A binder for this site on thioredoxin from Bacilli faces a chemical problem: the surface is mostly loops, where greasy side chains lie beside polar backbone groups. Covering the former is generally favorable, while burying the latter costs them their hydrogen bonds to water.

Target sequence: MVKEITDATFEQETSEGLVLTDFWATWCGPCRMVAPVLEEIQEERGEALKIVKMDVDENPETPGSFGVMSIPTLLIKKDGEVVETIIGYRPKEELDEVINKYV

Starting minibinder, 87 residues: PSERKREYLERFKKALVDAFLKEIKEMSDGEEAKAHLEALKGILKDLDEMEDDKYVIRAIRFFMYAKDFSEEDKKMANEFIEYLESQ

Modelled complex:
Amino acid sequence: MVKEITDATFEQETSEGLVLTDFWATWCGPCRMVAPVLEEIQEERGEALKIVKMDVDENPETPGSFGVMSIPTLLIKKDGEVVETIIGYRPKEELDEVINKYV
Amino acid sequence: PSERKREYLERFKKALVDAFLKEIKEMSDGEEAKAHLEALKGILKDLDEMEDDKYVIRAIRFFMYAKDFSEEDKKMANEFIEYLESQ
């Protein structure tokens, strides 16, 4: 289950390990398309990958600090450092290929 | 949708296209540029299909925060929000 996080909890939730953050909003059609793909990936990867999501309407500070300019945007951090930024919808196969670089 | 809402929406969409293209012009990575163009296409489609004005307002606010709009375009975007809120 992909955990919802906030501006207040982002650093705590994403500072260690391999963490994928989904920046999304309710008005964003492609964001709704990627959500079930991320749930499937989270279930398959278990503790090797932590997937979290952040609603940009309610949490504007974090996406701004990372220069997020469109949604969906998937930000991958490894031990606190950004290693990938994926813009727009991607099918599961493409996301798996990127994730595999860091697991 | 009213004629006035449609007029504002077209002006906002043009401002958004201009902002995206300005950023894409500065990109050296073709795959990054392509991804931003695809995101823009999705956003424009969403804006055309949004029936609930509150979602239009939220999208405008996100892009006003995320993109470097001209002062003229920021004023127009704020006027659009005010118009939608008055309905």
């Amino acid at each position: 289950m992909v955990k919802e996080i906030t501006d207040a909890t982002f650093e705590q939730e994403t500072s260690e390990g391999l963490v994928l953050t989904d920046f999304w909003a309710t008005w964003c059609g492609p964001c709704r398309m990627v959500a079930p793909v991320l749930e499937e990936i989270q279930e398959e990867r278990g503790e090797a990958l932590k997937i979290v999501k952040m609603d940009v309407d309610e949490n504007p500070e974090t996406p701004g600090s990372f220069g997020v300019m469109s949604i969906p945007t998937l930000l991958i951090k490894k031990d606190g450092e950004v290693v990938e930024t994926i813009i727009g919808y991607r099918p599961k196969e493409e996301l798996d290929e990127v994730i595999n670089k860091y697991v | 949708p009213s004629e006035r809402k449609r007029e504002y929406l077209e002006r906002f969409k043009k401002a958004l296209v201009d902002a995206f293209l300005k950023e894409i012009k500065e990109m050296s990575d073709g795959e990054e540029a392509k991804a931003h163009l695809e995101a823009l296409k999705g956003i424009l489609k969403d804006l055309d299909e949004m029936e609930d004005d509150k979602y239009v307002i939220r999208a405008i606010r996100f892009f006003m925060y995320a993109k470097d709009f001209s002062e003229e375009d920021k004023k127009m975007a704020n006027e659009f929000i005010e118009y939608l809120e008055s309905q």

Every complex here is modelled, and every binding outcome is predicted rather than measured. Each step changes the binder, starting from the best design so far.

## Step 1: Position 65

Q: Should I prioritize Tyr65Arg when choosing binders to make?

A: Yes, predicted binding rises. In helix 3, tyrosine rests against target Pro60. Arginine keeps that contact and adds a hydrogen bond to the target's Val56 backbone, which probably explains the gain. The change is kept.

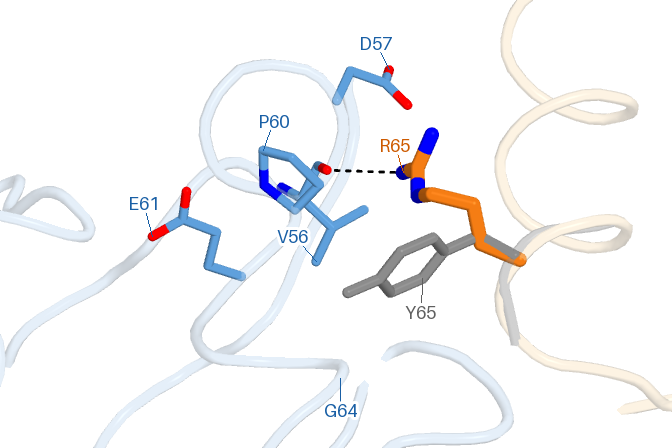
Tyr65Arg near target Val56 and Pro60, with the old side chain gray, the new one orange and target residues blue. Each close-up shows one of several predicted models, with close polar atoms joined by dashes; the text counts only contacts that most of the models share.

## Step 2: Positions 39 and 63

Q: Does Ala39Leu+Phe63Leu undermine the best design so far?

A: Yes, severely, by prediction, and the pair is dropped. Ala39 in helix 2 grazes target Ser70 and Ile87, while Phe63 in helix 3 meets target Trp27. The variant cannot be placed reliably. Crowding at 39 and losing the ring at 63 are both possible causes.

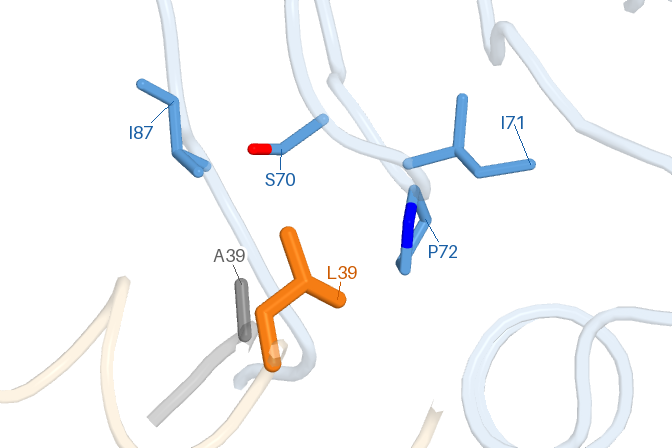
Ala39Leu near target Ser70 and Ile87.

## Step 3: Positions 58 and 62

Q: How does Arg58Met+Phe62Leu affect the bound state?

A: The modelled complex is greatly destabilised, so neither change stays. In helix 3, Arg58 hydrogen-bonds to target Thr26 and touches Trp27 and Asp57, while Phe62 nestles among target Trp27, Val56, Met69 and Ser70. No dependable arrangement emerges for the variant, and either change could be responsible.

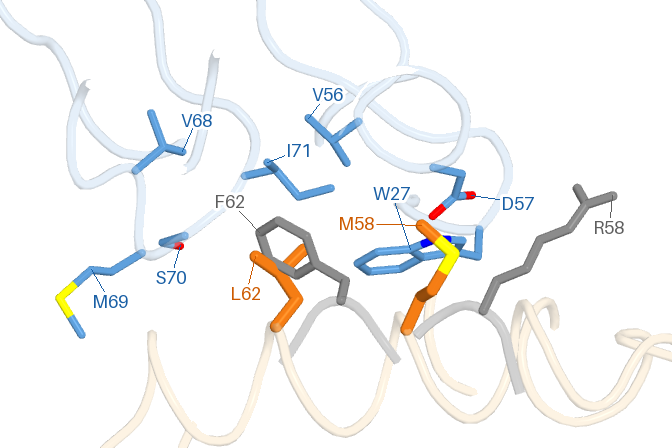
Arg58Met+Phe62Leu among target Trp27, Val56, Asp57 and Met69.

## Step 4: Position 62

Q: Were the binder to carry Phe62Gln, how would it fare?

A: Far worse, the prediction says, so phenylalanine stays. The variant's placement is uncertain, but this single change suggests that a polar amide cannot replace the ring in a largely greasy patch.

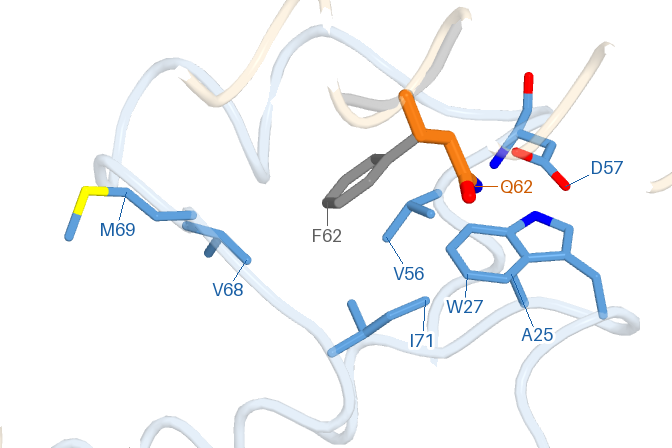
Phe62Gln laid onto the earlier design's pose, near target Trp27, Val56 and Met69.

## Step 5: Position 55

Q: Up, down or flat: how does Tyr55Glu affect binding?

A: Up, as modelled. Tyrosine in helix 3 leans on target Trp27; glutamate does too, and also hydrogen-bonds to target Thr26. That bond seems to outweigh losses elsewhere: binder Arg58 gives up its own bond to Thr26, and binder Glu23 and His36 leave target Met69. Glu55 is carried forward.

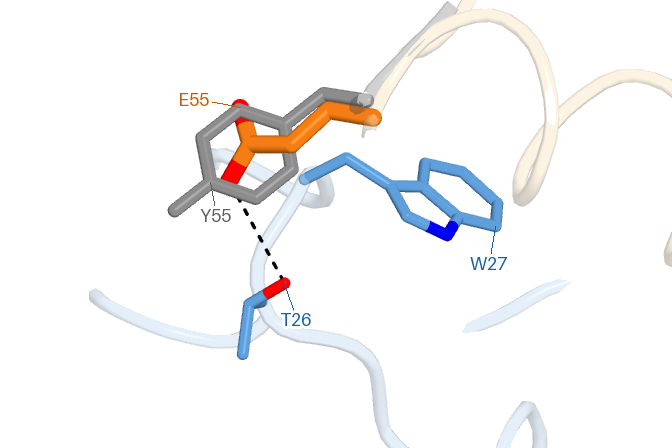
Tyr55Glu beside target Thr26 and Trp27.

## Step 6: Positions 55 and 58

Q: Should I prioritize Glu55Leu+Arg58Lys?

A: There is no particular reason to; predicted binding is about unchanged. Leucine keeps contact with target Trp27 but loses the Thr26 bond, while lysine adds target Trp27 to arginine's Asp57 contact. Other contacts shift, notably around target Met69. Opposing effects may cancel, and the pair is not adopted.

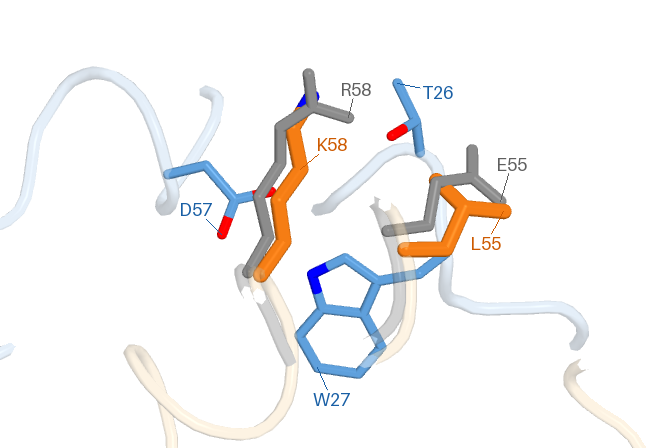
Glu55Leu+Arg58Lys beside target Thr26, Trp27 and Asp57.

## Step 7: Position 55

Q: Does Glu55Leu alone undermine the best design so far?

A: Yes, computed binding weakens, and Glu55 stays. Leucine only skims target Thr26 and Trp27. Binder Arg58 regains its Thr26 bond, but binder Phe62 loses target Ile71. Glutamate outperforms both leucine and tyrosine, plausibly through its hydrogen bond.

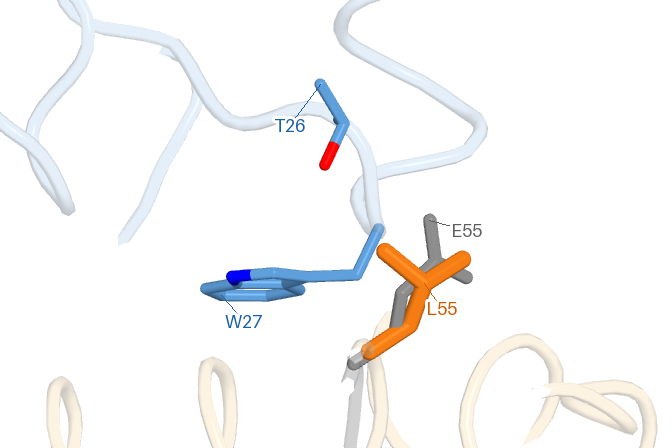
Glu55Leu next to target Thr26 and Trp27.

## Step 8: Position 46

Q: What does Asp46Gln do to the bound state?

A: It is predicted to destabilise it, so Asp46 remains. From helix 2, aspartate touches target Cys28 and hydrogen-bonds to the Gly29 backbone. Glutamine merely brushes that loop, and binder Glu55 and Lys67 lose hydrogen bonds too. A short carboxylate seems to fit this backbone better than a longer, neutral amide.

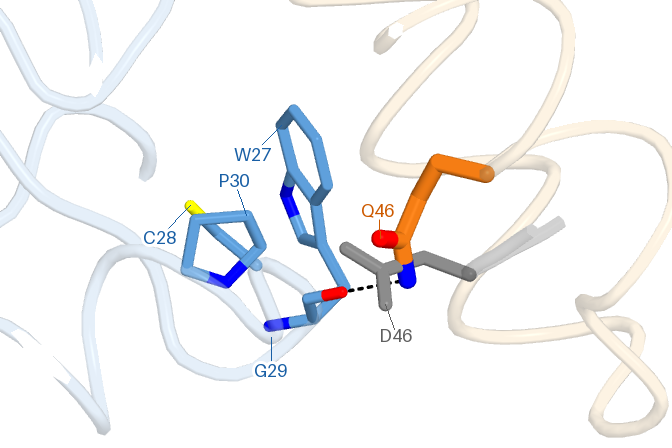
Asp46Gln by target Cys28, Gly29 and Pro30.

## Step 9: Position 58

Q: With Arg58Lys alone, how would the binder fare?

A: It is expected to beat the best design so far, and the change is kept. Lysine retains arginine's contact with target Asp57 and also lies against target Trp27, whose backbone gains a hydrogen bond from binder Glu55. The slimmer cation may let both residues settle, which could explain the balance in step 6.

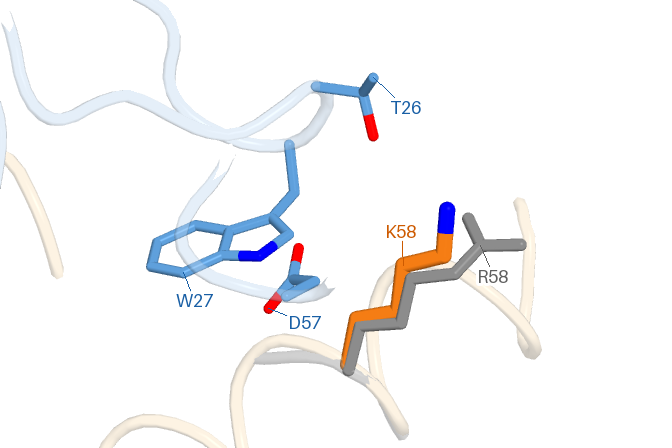
Arg58Lys near target Trp27 and Asp57.

## Step 10: Positions 35 and 67

Q: Up, down or flat for Ala35Gly+Lys67Leu?

A: Predicted binding goes up, and both changes carry forward. In helix 2, glycine gives up most of alanine's contact with target Ile87. In a binder loop, leucine loses lysine's backbone bond to target Met69 but stays against that residue, now joined by binder Phe20 and Met27. Binder Glu32 reaches target Ile87. A greasier setting for the methionine may help, though neither change is tested alone.

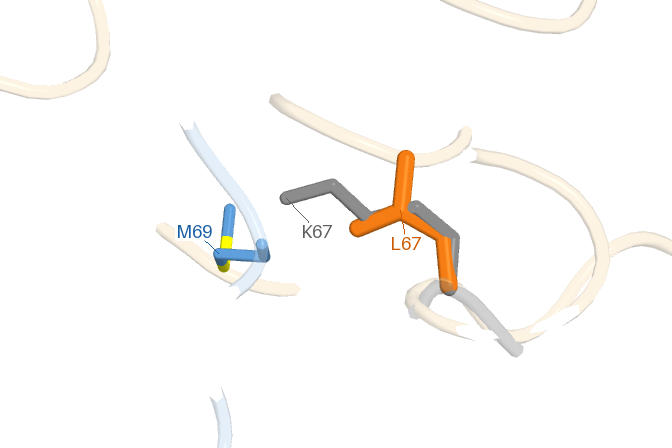
Lys67Leu beside target Met69.

## Step 11: Positions 62, 63 and 67

Q: Does Phe62Tyr+Phe63Gly+Leu67Pro deserve priority?

A: No, predicted binding falls sharply, and all three are discarded. Tyrosine keeps most of phenylalanine's contacts and hydrogen-bonds to the target's Val68 backbone, and proline still meets target Met69. Glycine, however, abandons target Trp27. That loss, a less stable helix, or the cost of burying a hydroxyl could each contribute.

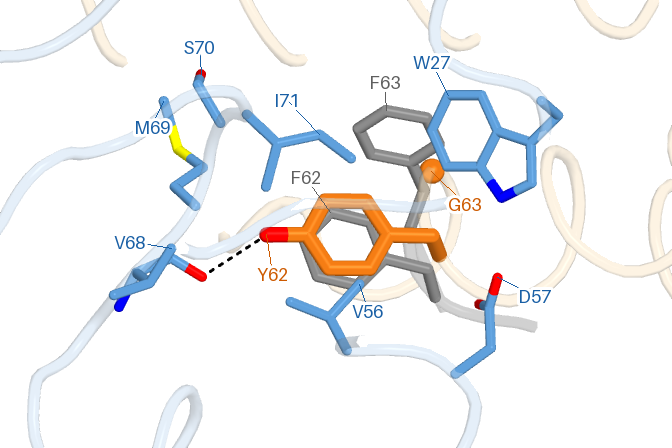
Phe62Tyr+Phe63Gly among target Trp27, Val56, Val68 and Met69.

## Step 12: Position 32

Q: Does Glu32Ala undermine the best design so far?

A: No, it keeps pace in the model, though it is not adopted. Glutamate in helix 2 rests on target Ile87, which alanine scarcely reaches, so that contact appears dispensable.

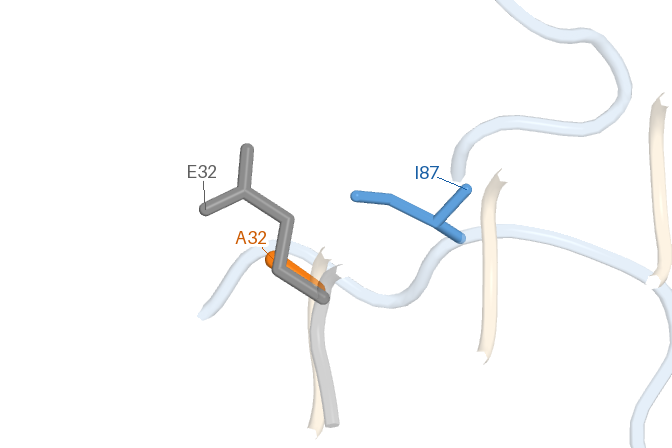
Glu32Ala near target Ile87.

## Step 13: Position 18

Q: How would you characterise the impact of Asp18Glu?

A: The computed bound state is about as stable as before, and Asp18 stays. Neither acid makes lasting contact with the target from this spot in helix 1.

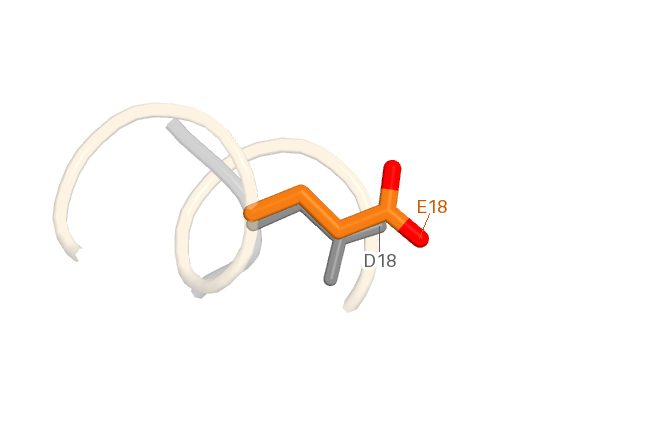
Asp18Glu, with no target residue close enough to draw.

## Step 14: Positions 58 and 62

Q: Were the binder to carry Lys58Trp+Phe62Met, how would it fare?

A: Far worse, by prediction, and the pair is set aside. Lysine lies along target Trp27 and Asp57, and phenylalanine against target Trp27, Val56, Val68 and Met69. The variant has no trustworthy docking geometry, so contacts cannot explain the result, although the charge at 58 and the ring at 62 are both gone.

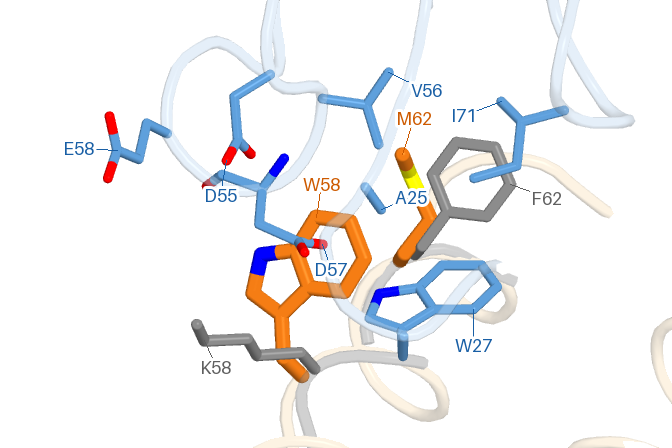
Lys58Trp+Phe62Met laid onto the earlier design's pose, near target Trp27, Val56 and Asp57.

## Step 15: Positions 35, 36 and 43

Q: Up, down or flat for Gly35Ala+His36Tyr+Ile43His?

A: Up, as computed, and all three helix 2 changes are kept. Alanine restores contact with target Ile87. Tyrosine, like histidine, touches target Met69 and Ile87, but trades a Ser70 hydrogen bond for packing. Where isoleucine has no steady partner, His43 meets target Trp27, Ser70 and Ile71 and hydrogen-bonds to the Ile71 backbone. This is a plausible source of the gain, but credit belongs to the set.

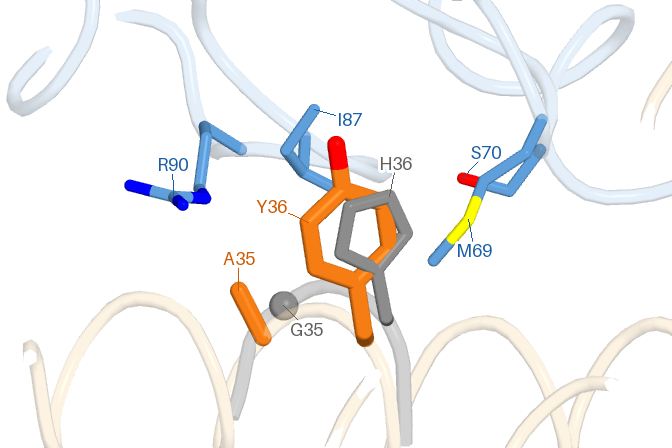
Gly35Ala+His36Tyr near target Met69, Ser70 and Ile87.

## Step 16: Positions 23 and 53

Q: Should I prioritize Glu23Arg+Asp53Asn?

A: Not especially; predicted binding holds level, and the pair is left out. At 23 in helix 1, either side chain touches target Met69, suggesting that charge matters little there. At 53 in helix 3, neither engages the target steadily.

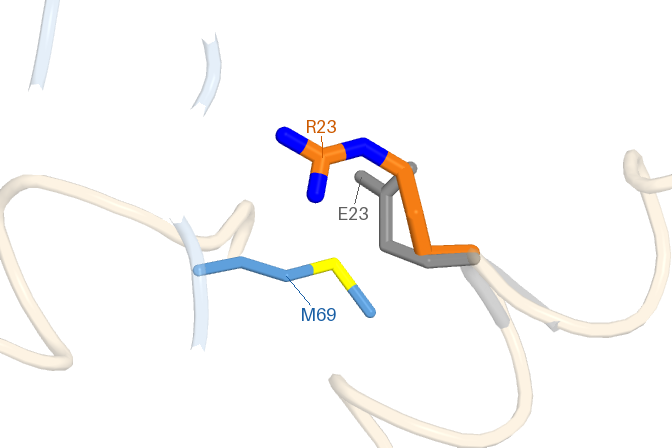
Glu23Arg beside target Met69.

## What the target wants

The best design overall comes from step 15 and is predicted to bind far better than the start. It carries His36Tyr+Ile43His+Tyr55Glu+Arg58Lys+Tyr65Arg+Lys67Leu, and its interface is modelled with confidence.

Final sequence: PSERKREYLERFKKALVDAFLKEIKEMSDGEEAKAYLEALKGHLKDLDEMEDDKEVIKAIRFFMRALDFSEEDKKMANEFIEYLESQ

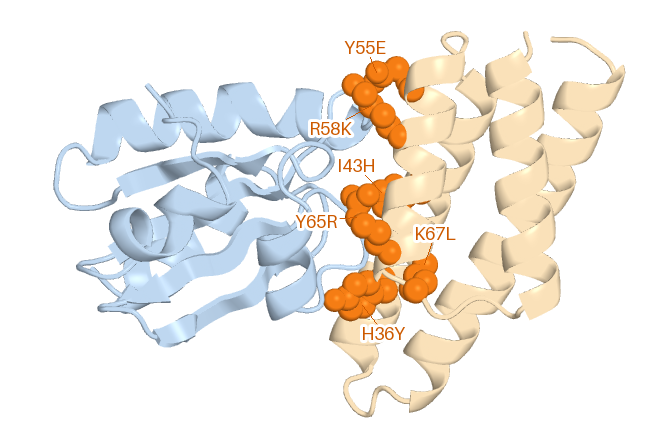
The whole final complex, with the target pale blue, the binder pale orange and side chains that differ from the start as orange spheres.

The predictions favor nonpolar cover for target Trp27 and Met69. Binder Phe62 touches both, with Phe63, Met50 and Ala59 around the tryptophan, and Phe20, Tyr36, Ala66 and Leu67 around the methionine.

Around that core, they favor well-placed polar groups: binder Asp46 for the target's Gly29 backbone, Glu55 for target Thr26 and the Trp27 backbone, Lys58 beside target Asp57, and Arg65 for the target's Val56 backbone. Binder His43, bonded to target Ile71, fits this pattern, though it is tested only in combination.

Above all, the predictions discourage replacing binder Phe62 or Phe63. Every variant that does so fares far worse, although only Phe62Gln is isolated. They also disfavor glutamine at 46 and leucine at 55, while the changes tried at 18, 23, 32 and 53 make little difference.